Editing a nanobody against an FCP1 homology domain-containing protein

The starting design is a nanobody (VHH) of 120 residues, modelled against a surface made mostly of loops on an FCP1 homology domain-containing protein from Flavobacteriaceae.

Starting design: QVQLQESGGGLVQPGGSLRLSCAASGSTFGIINTGWYRQDPGKGRELVALIAPRGYTFYAGSVKGRFTISRDNAKNTVYLEMSSLKPEDTAVYYCNAQVRRSDGRLEDFWGQGTQVTVSS

Target: MLILLDIDGVMVPAASWKRPEFENDGFPRFSRRAVFSLQKIISETGADILLTTSHKSSYSISEWKKIFSARGFQNLNIKRLNKNINNLNRREEIMKWVNKGNENSFVIIDDDKTLNNLPYNIKSKLVQPSATVGLNDELADSAIKILKSSERIAS

In silico complex, binder last:
């Protein structure tokens, strides 16, 4: 089971005029609600993280593990999408990953609007927060359902 | 203390492009992010974009996809590349640095501002 996880607009909600708060490691604080929501998904599914964020290549996997650990996520298995050298939009990056056929049981948690144009069988795996609100409990429940359904029945 | 100098503002037609520069001098110790804010008369300053030392970037929704923030560490300069400019982007643009003091308190440092006007 794999969570295709964005950060901006998901773990770090975008207040339209306020800057995010930064932790001592120089990375933004995750919203408390988003942390609890993601912890719930991981706890109920055992899913690993695949980072889709535009920041994915700015930090090593070791640095990402420290960032998440400092925010309440110990011992995560963290992977990331390949560096976006071809300037693909988010939909194109996700479809490139899907077309490799690496995992059948996944959920996409991402606010990006290009994802509205995903093919139906992939769009059914999308949990799309409002960027100003971020990940919440209701969306966590949806993500859990998607992960558990994908394990049994391919969409 | 850090001192910030903006440049690159001006008059441009709708759909045009501008590049703002923010050169930092003096002490840059403790900077946790550098960014751009803008202000219309009679309104508060609003965040446009920021960049942290390790490369984290953040954009206001109204400029995402049109503006790009970047940094040249060798020059201690932060850039805002603005494209597809709209009349609503007309404002005074201020560079800001947020600094963490040794006691942990946060302090903001501001440049003098540069005018951006988008008008036909």

All structures and outcomes here come from computation, not measurement. Numbering is sequential along each chain, not by an antibody scheme.

Binder Y37, N96 and Q98 hydrogen-bond to target R19, and binder D108 forms a salt bridge with it. Binder N33, L50 and A52 gather around target F22. In the binder's CDR2 loop, Y56 hydrogen-bonds to target D8, and R54 pairs with target E63. Each trial edits the parent sequence, meaning the best binder so far.

Does N33V/P53S/R54L bind more tightly or more loosely than the starting design? Prediction: more tightly. L54 gives up the salt bridge but nestles among target G26, F27, Y59 and I67, a largely nonpolar patch that plausibly suits leucine. V33 still meets target F22, and S53 grazes target G26. No single edit can take the credit, and all three enter the parent sequence.

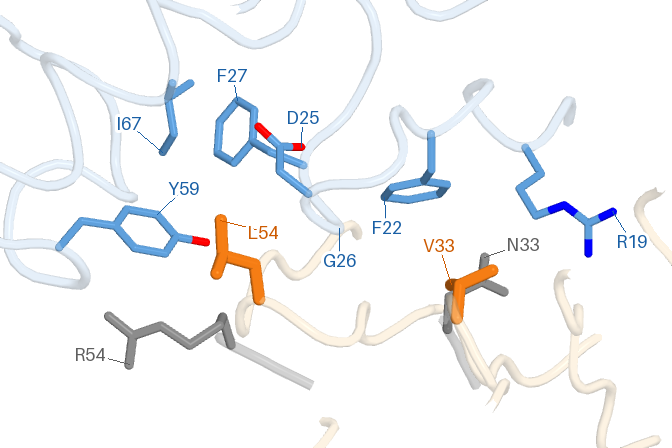
R54L and N33V near target F22, F27, Y59 and I67, with old side chains gray, new ones orange and target residues blue. Dashes in these pictures mark polar contacts in a single prediction; the text goes by what most predictions agree on, which may be fewer bonds.

Is the binder worse after A52G/L54G/Q98K? Prediction: yes, far worse. The glycines lose the packing against target F22 and the nonpolar patch, and may also loosen CDR2. In CDR3, K98 leaves target R19, possibly repelled by its positive charge.

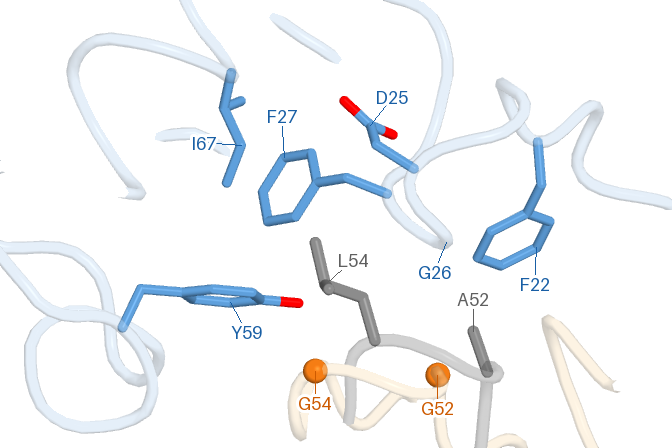
L54G and A52G near target F22, F27, Y59 and I67.

Does L54S/Q98K enhance affinity over the parent sequence? Prediction: no, it is greatly diminished. No reliable bound arrangement emerges, but the old contacts suggest why: serine is too small and polar to replace L54, and lysine puts a positive charge near target R19.

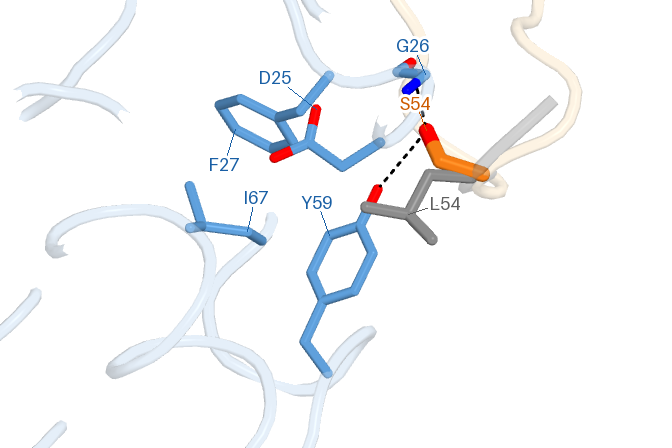
L54S near target F27, Y59 and I67.

What is the verdict on V33N/L54R/Y56F? Prediction: much weaker binding. N33 stays against target F22, while R54 regains target E63 at the expense of most of the nonpolar patch. F56 lacks the hydroxyl that bonded to target D8. Either loss could contribute.

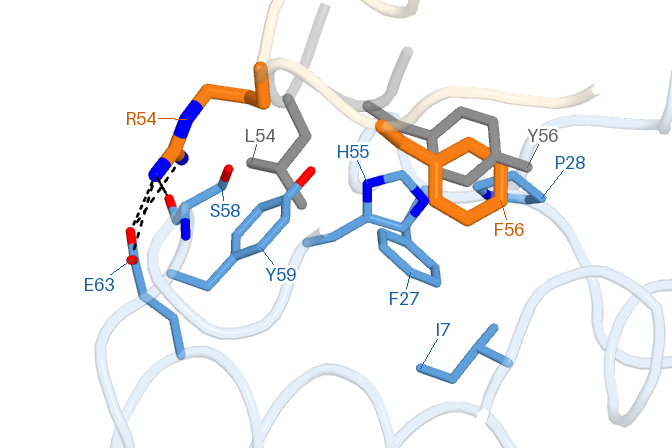
Y56F and L54R near target F27, H55, Y59 and E63.

If we swap in A52S, does the binder hold on any differently? Prediction: not really. Serine keeps the contact with target F22 and adds a hydrogen bond to the backbone of target G26. That bond may only repay the cost of taking a hydroxyl out of water. The parent sequence is unchanged.

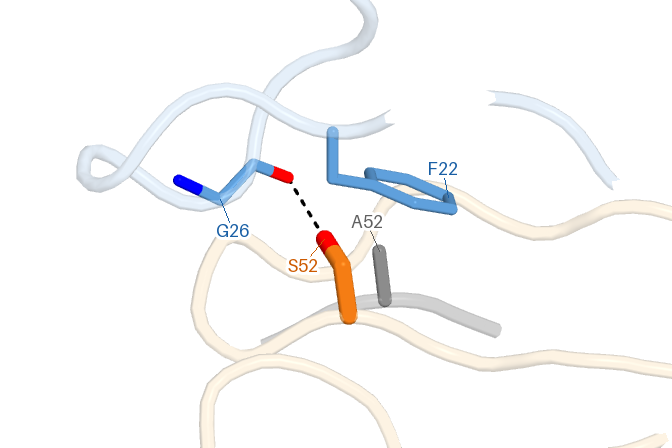
A52S near target F22 and G26.

Does A52S/L106R bind more tightly or more loosely? Prediction: more tightly. S52 behaves as before. In CDR3, L106 has no lasting contact, whereas the long, polar R106 hydrogen-bonds to the target's F22 backbone and N24, replacing binder R100's bond to the latter. Since A52S alone changes little, arginine probably supplies the gain. Both edits are carried forward.

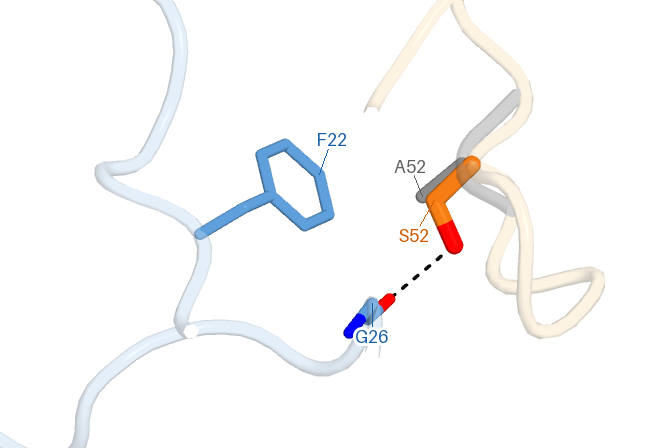
A52S beside target F22 and G26.

Is the binder worse after S52D/Y56W? Prediction: yes, far worse. The model cannot place this variant with confidence. Aspartate may be unwelcome in the close quarters by target F22 and G26, but its effect cannot be separated from that of the larger ring at binder position 56.

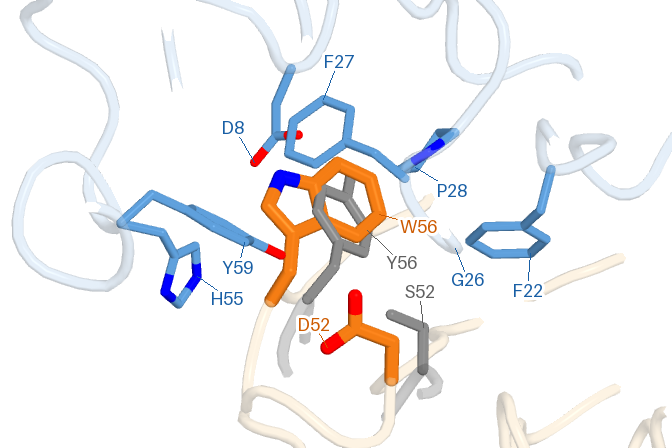
Y56W and S52D near target D8, F22, G26 and H55.

Does I32M/R106L/D108S enhance affinity? Prediction: no, it falls sharply. In CDR1, M32 slips off target F22. L106 loses the arginine's hydrogen bonds, and S108 loses the salt bridge to target R19. Several supports vanish together, so their shares are unknown.

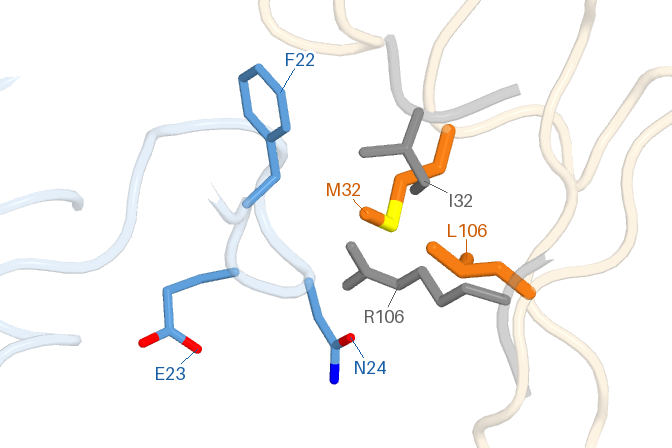
I32M and R106L near target F22, E23 and N24.

What is the verdict on V33A/Y56F? Prediction: weaker binding. A33 still reaches target F22, and F56 retains most of the ring's packing, but the hydrogen bonds to target D8 and Y59 disappear. The tyrosine hydroxyl seems useful, although the smaller A33 may share the blame.

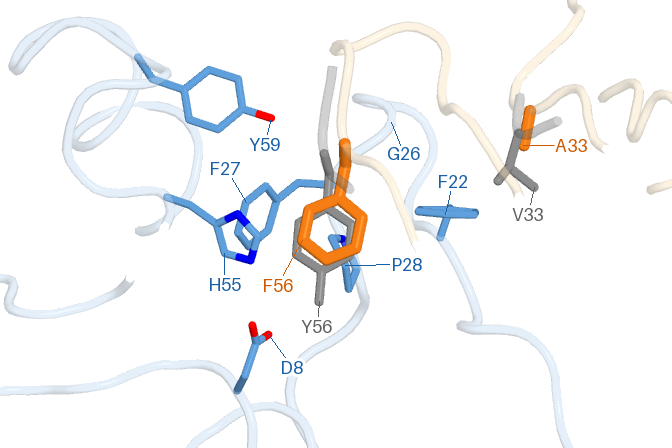
Y56F and V33A near target D8, F22 and Y59.

If we swap in Y56P, does the hold change? Prediction: yes, it weakens greatly. Proline touches target F27 and P28 but abandons target D8, F22, H55 and Y59. This lone edit shows that the position matters, probably through both the side chain and the loop's shape.

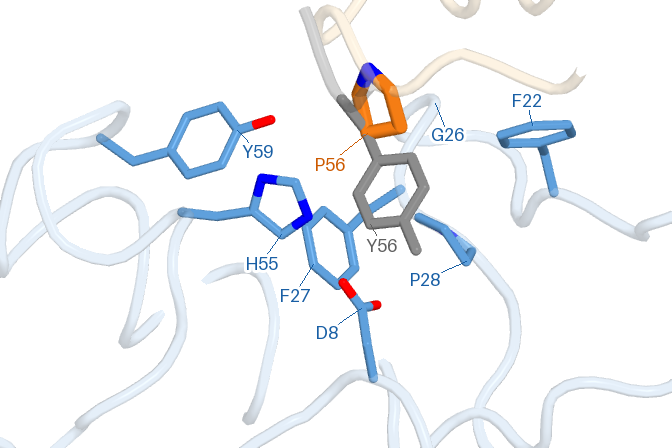
Y56P near target D8, F27, P28 and H55.

Does Q98D/R100S bind more tightly or more loosely? Prediction: neither; it binds about as well. D98 gains a salt bridge to target R19 while binder D108 loses its own, and S100 only brushes target N24. One acidic partner seems to replace another, and the edits are not kept.

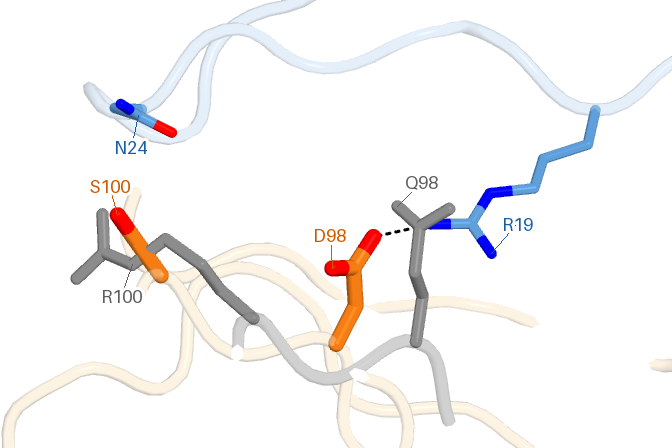
Q98D and R100S near target R19 and N24.

Is the binder worse after V33L/L50E? Prediction: yes, much worse. L33 stays on target F22, and E50 adds a salt bridge to target R19. However, binder N96 and Q98 lose that arginine, and binder I32 loses target F22. Burying a charge or enlarging position 33 may disturb the fit more than the bridge repays.

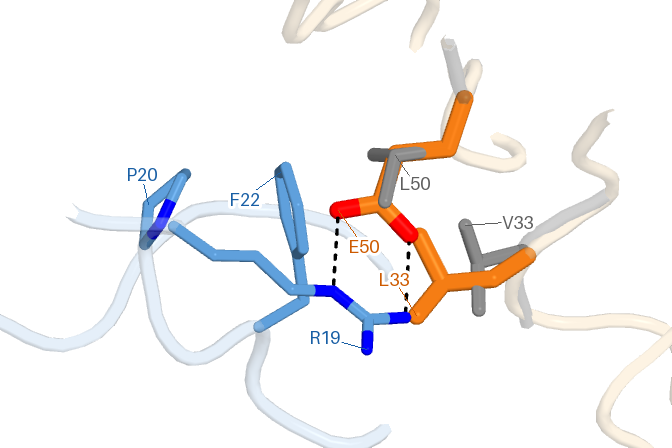
L50E and V33L near target R19, P20 and F22, with the old binder laid onto the new pose.

Does L54Y/Q98W enhance affinity? Prediction: no, it is greatly diminished. There is no dependable structure to inspect. Large rings may overcrowd the places where binder L54 meets the nonpolar patch and binder Q98 meets target R19.

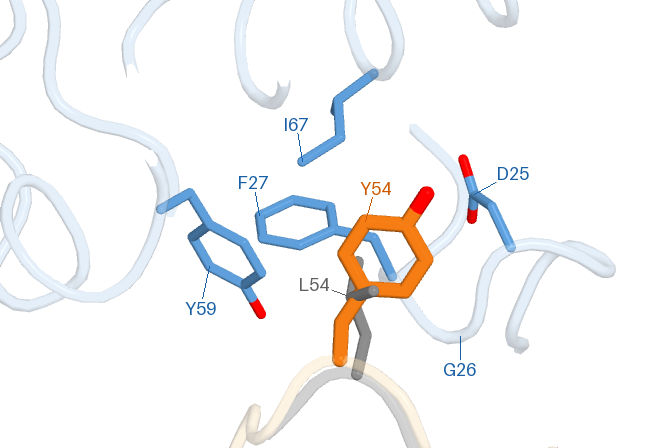
L54Y near target F27, Y59 and I67.

What is the verdict on T57Q/R100Q/R106Y? Prediction: weaker binding. Q57 loses a faint contact with target H55, Q100 draws back from target N24, and Y106 skims target F22 to N24 without the arginine's hydrogen bonds. A looser grip on this target loop is the likely cause.

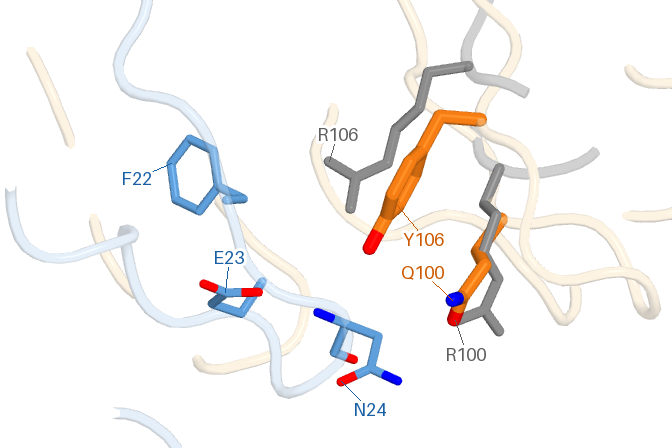
R106Y and R100Q near target F22, E23 and N24.

If we swap in S52F/R106E, does the hold change? Prediction: yes, much of it is lost. The variant's placement is uncertain. Phenylalanine probably overfills the space by target G26, and glutamate cannot donate the hydrogen bonds that binder R106 offers.

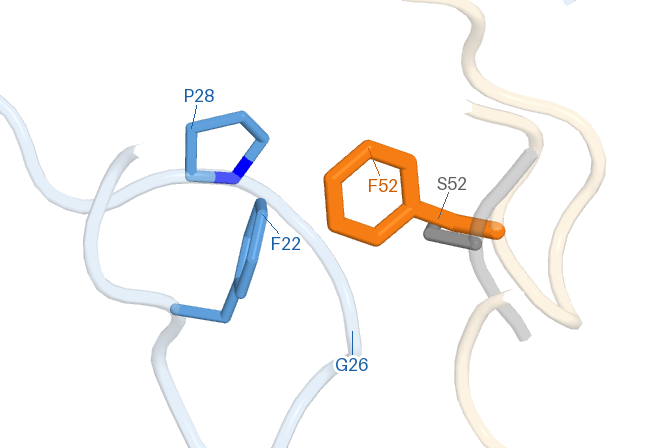
S52F near target F22, G26 and P28.

Does I32L/Y56W/T57S bind more tightly or more loosely? Prediction: about equally. L32 shifts from target F22 to N24, and S57 remains on the fringe of target H55. W56 loses target D8 but keeps broad packing and hydrogen-bonds to target H55, which may compensate. Tryptophan's acceptance here points toward S52D as the trouble in S52D/Y56W. The parent sequence stays.

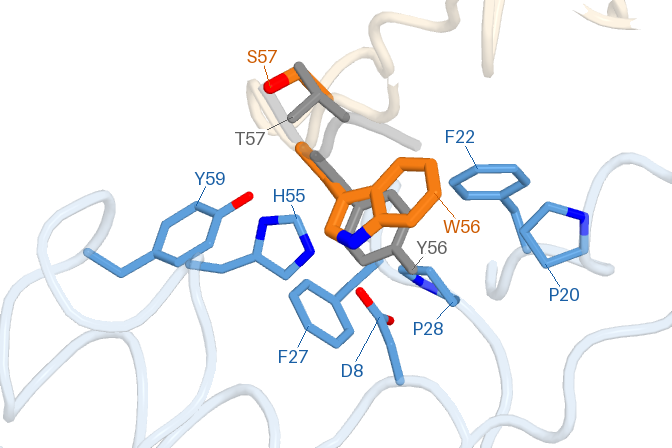
Y56W and T57S near target D8, P20, F22 and H55.

Is the binder worse after G55D/Y56R/R106Y? Prediction: yes, far worse. No trustworthy complex is available to explain it. The edits remove the aromatic ring at binder position 56 and the arginine at 106, and replacing glycine may strain CDR2.

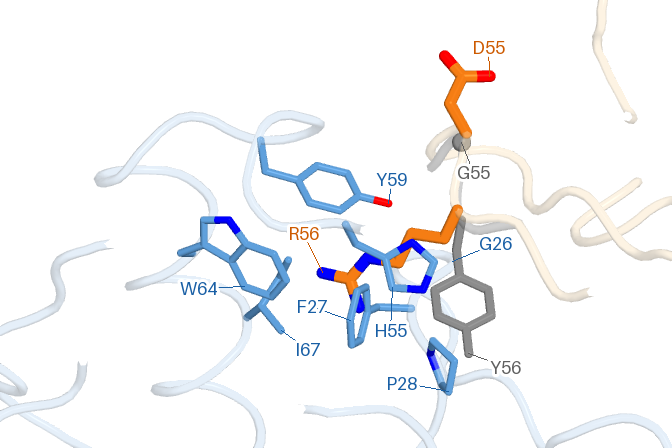
Y56R and G55D near target F27, H55 and Y59, with the variant laid onto the earlier design's pose.

Does F58M enhance affinity over the parent sequence? Prediction: yes, it is enhanced. Binder F58 has no lasting contact in the parent sequence, whereas M58 rests against target P20, perhaps because its flexible chain settles where a rigid ring fits less well. Binder L47 loses contact with target R19, yet the edit is a net gain and is kept.

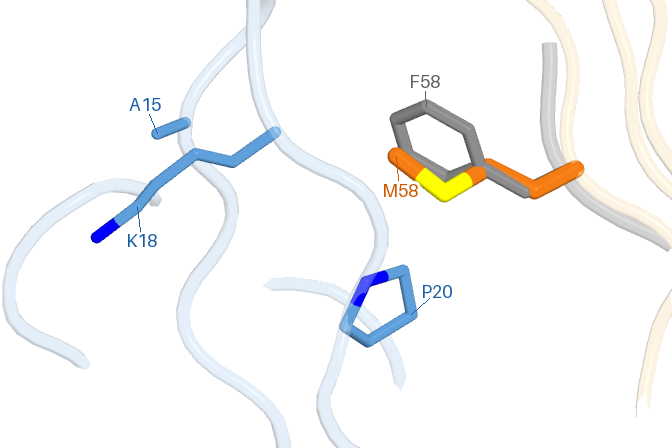
F58M near target A15, K18 and P20.

The best design overall carries N33V/A52S/P53S/R54L/F58M/L106R. Its interface is modelled with confidence, and it is predicted to bind far better than the starting design.

Final design: QVQLQESGGGLVQPGGSLRLSCAASGSTFGIIVTGWYRQDPGKGRELVALISSLGYTMYAGSVKGRFTISRDNAKNTVYLEMSSLKPEDTAVYYCNAQVRRSDGRREDFWGQGTQVTVSS

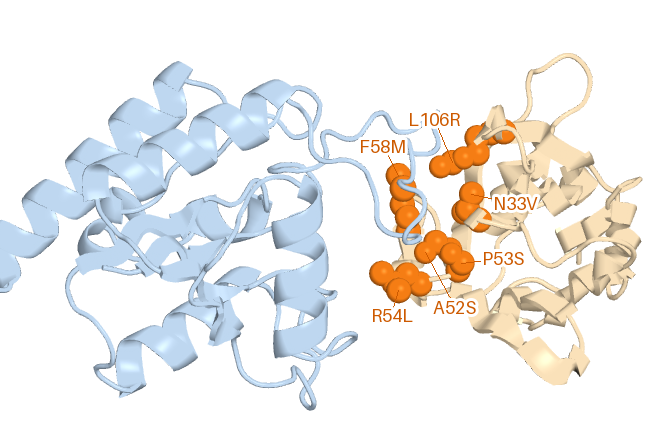
The whole final complex, with the target pale blue, the binder pale orange and side chains that differ from the start as orange spheres.

Against this target, the predictions favor a closely fitted CDR2. That means leucine at binder position 54 for the patch around target F27, Y59 and I67, a small alanine or serine at 52, and methionine at 58 against target P20. Position 56 appears to want an aromatic ring that can donate a hydrogen bond: tyrosine, or tryptophan in at least one setting.

Elsewhere, they favor keeping the nonpolar binder residues I32, V33 and L50 around target F22, with R106 bonding to the target's F22 backbone and N24. Target R19 is best left with polar neighbors and an acidic partner, supplied by binder N96, Q98 and D108.

The predictions disfavor proline at 56 and, on the less certain evidence of combined edits, bulk or charge at 52, tiny, charged or bulky replacements at 54, lysine or tryptophan at 98, and glutamate at 50. An added hydrogen bond or salt bridge does not by itself promise tighter predicted binding, so check what it displaces.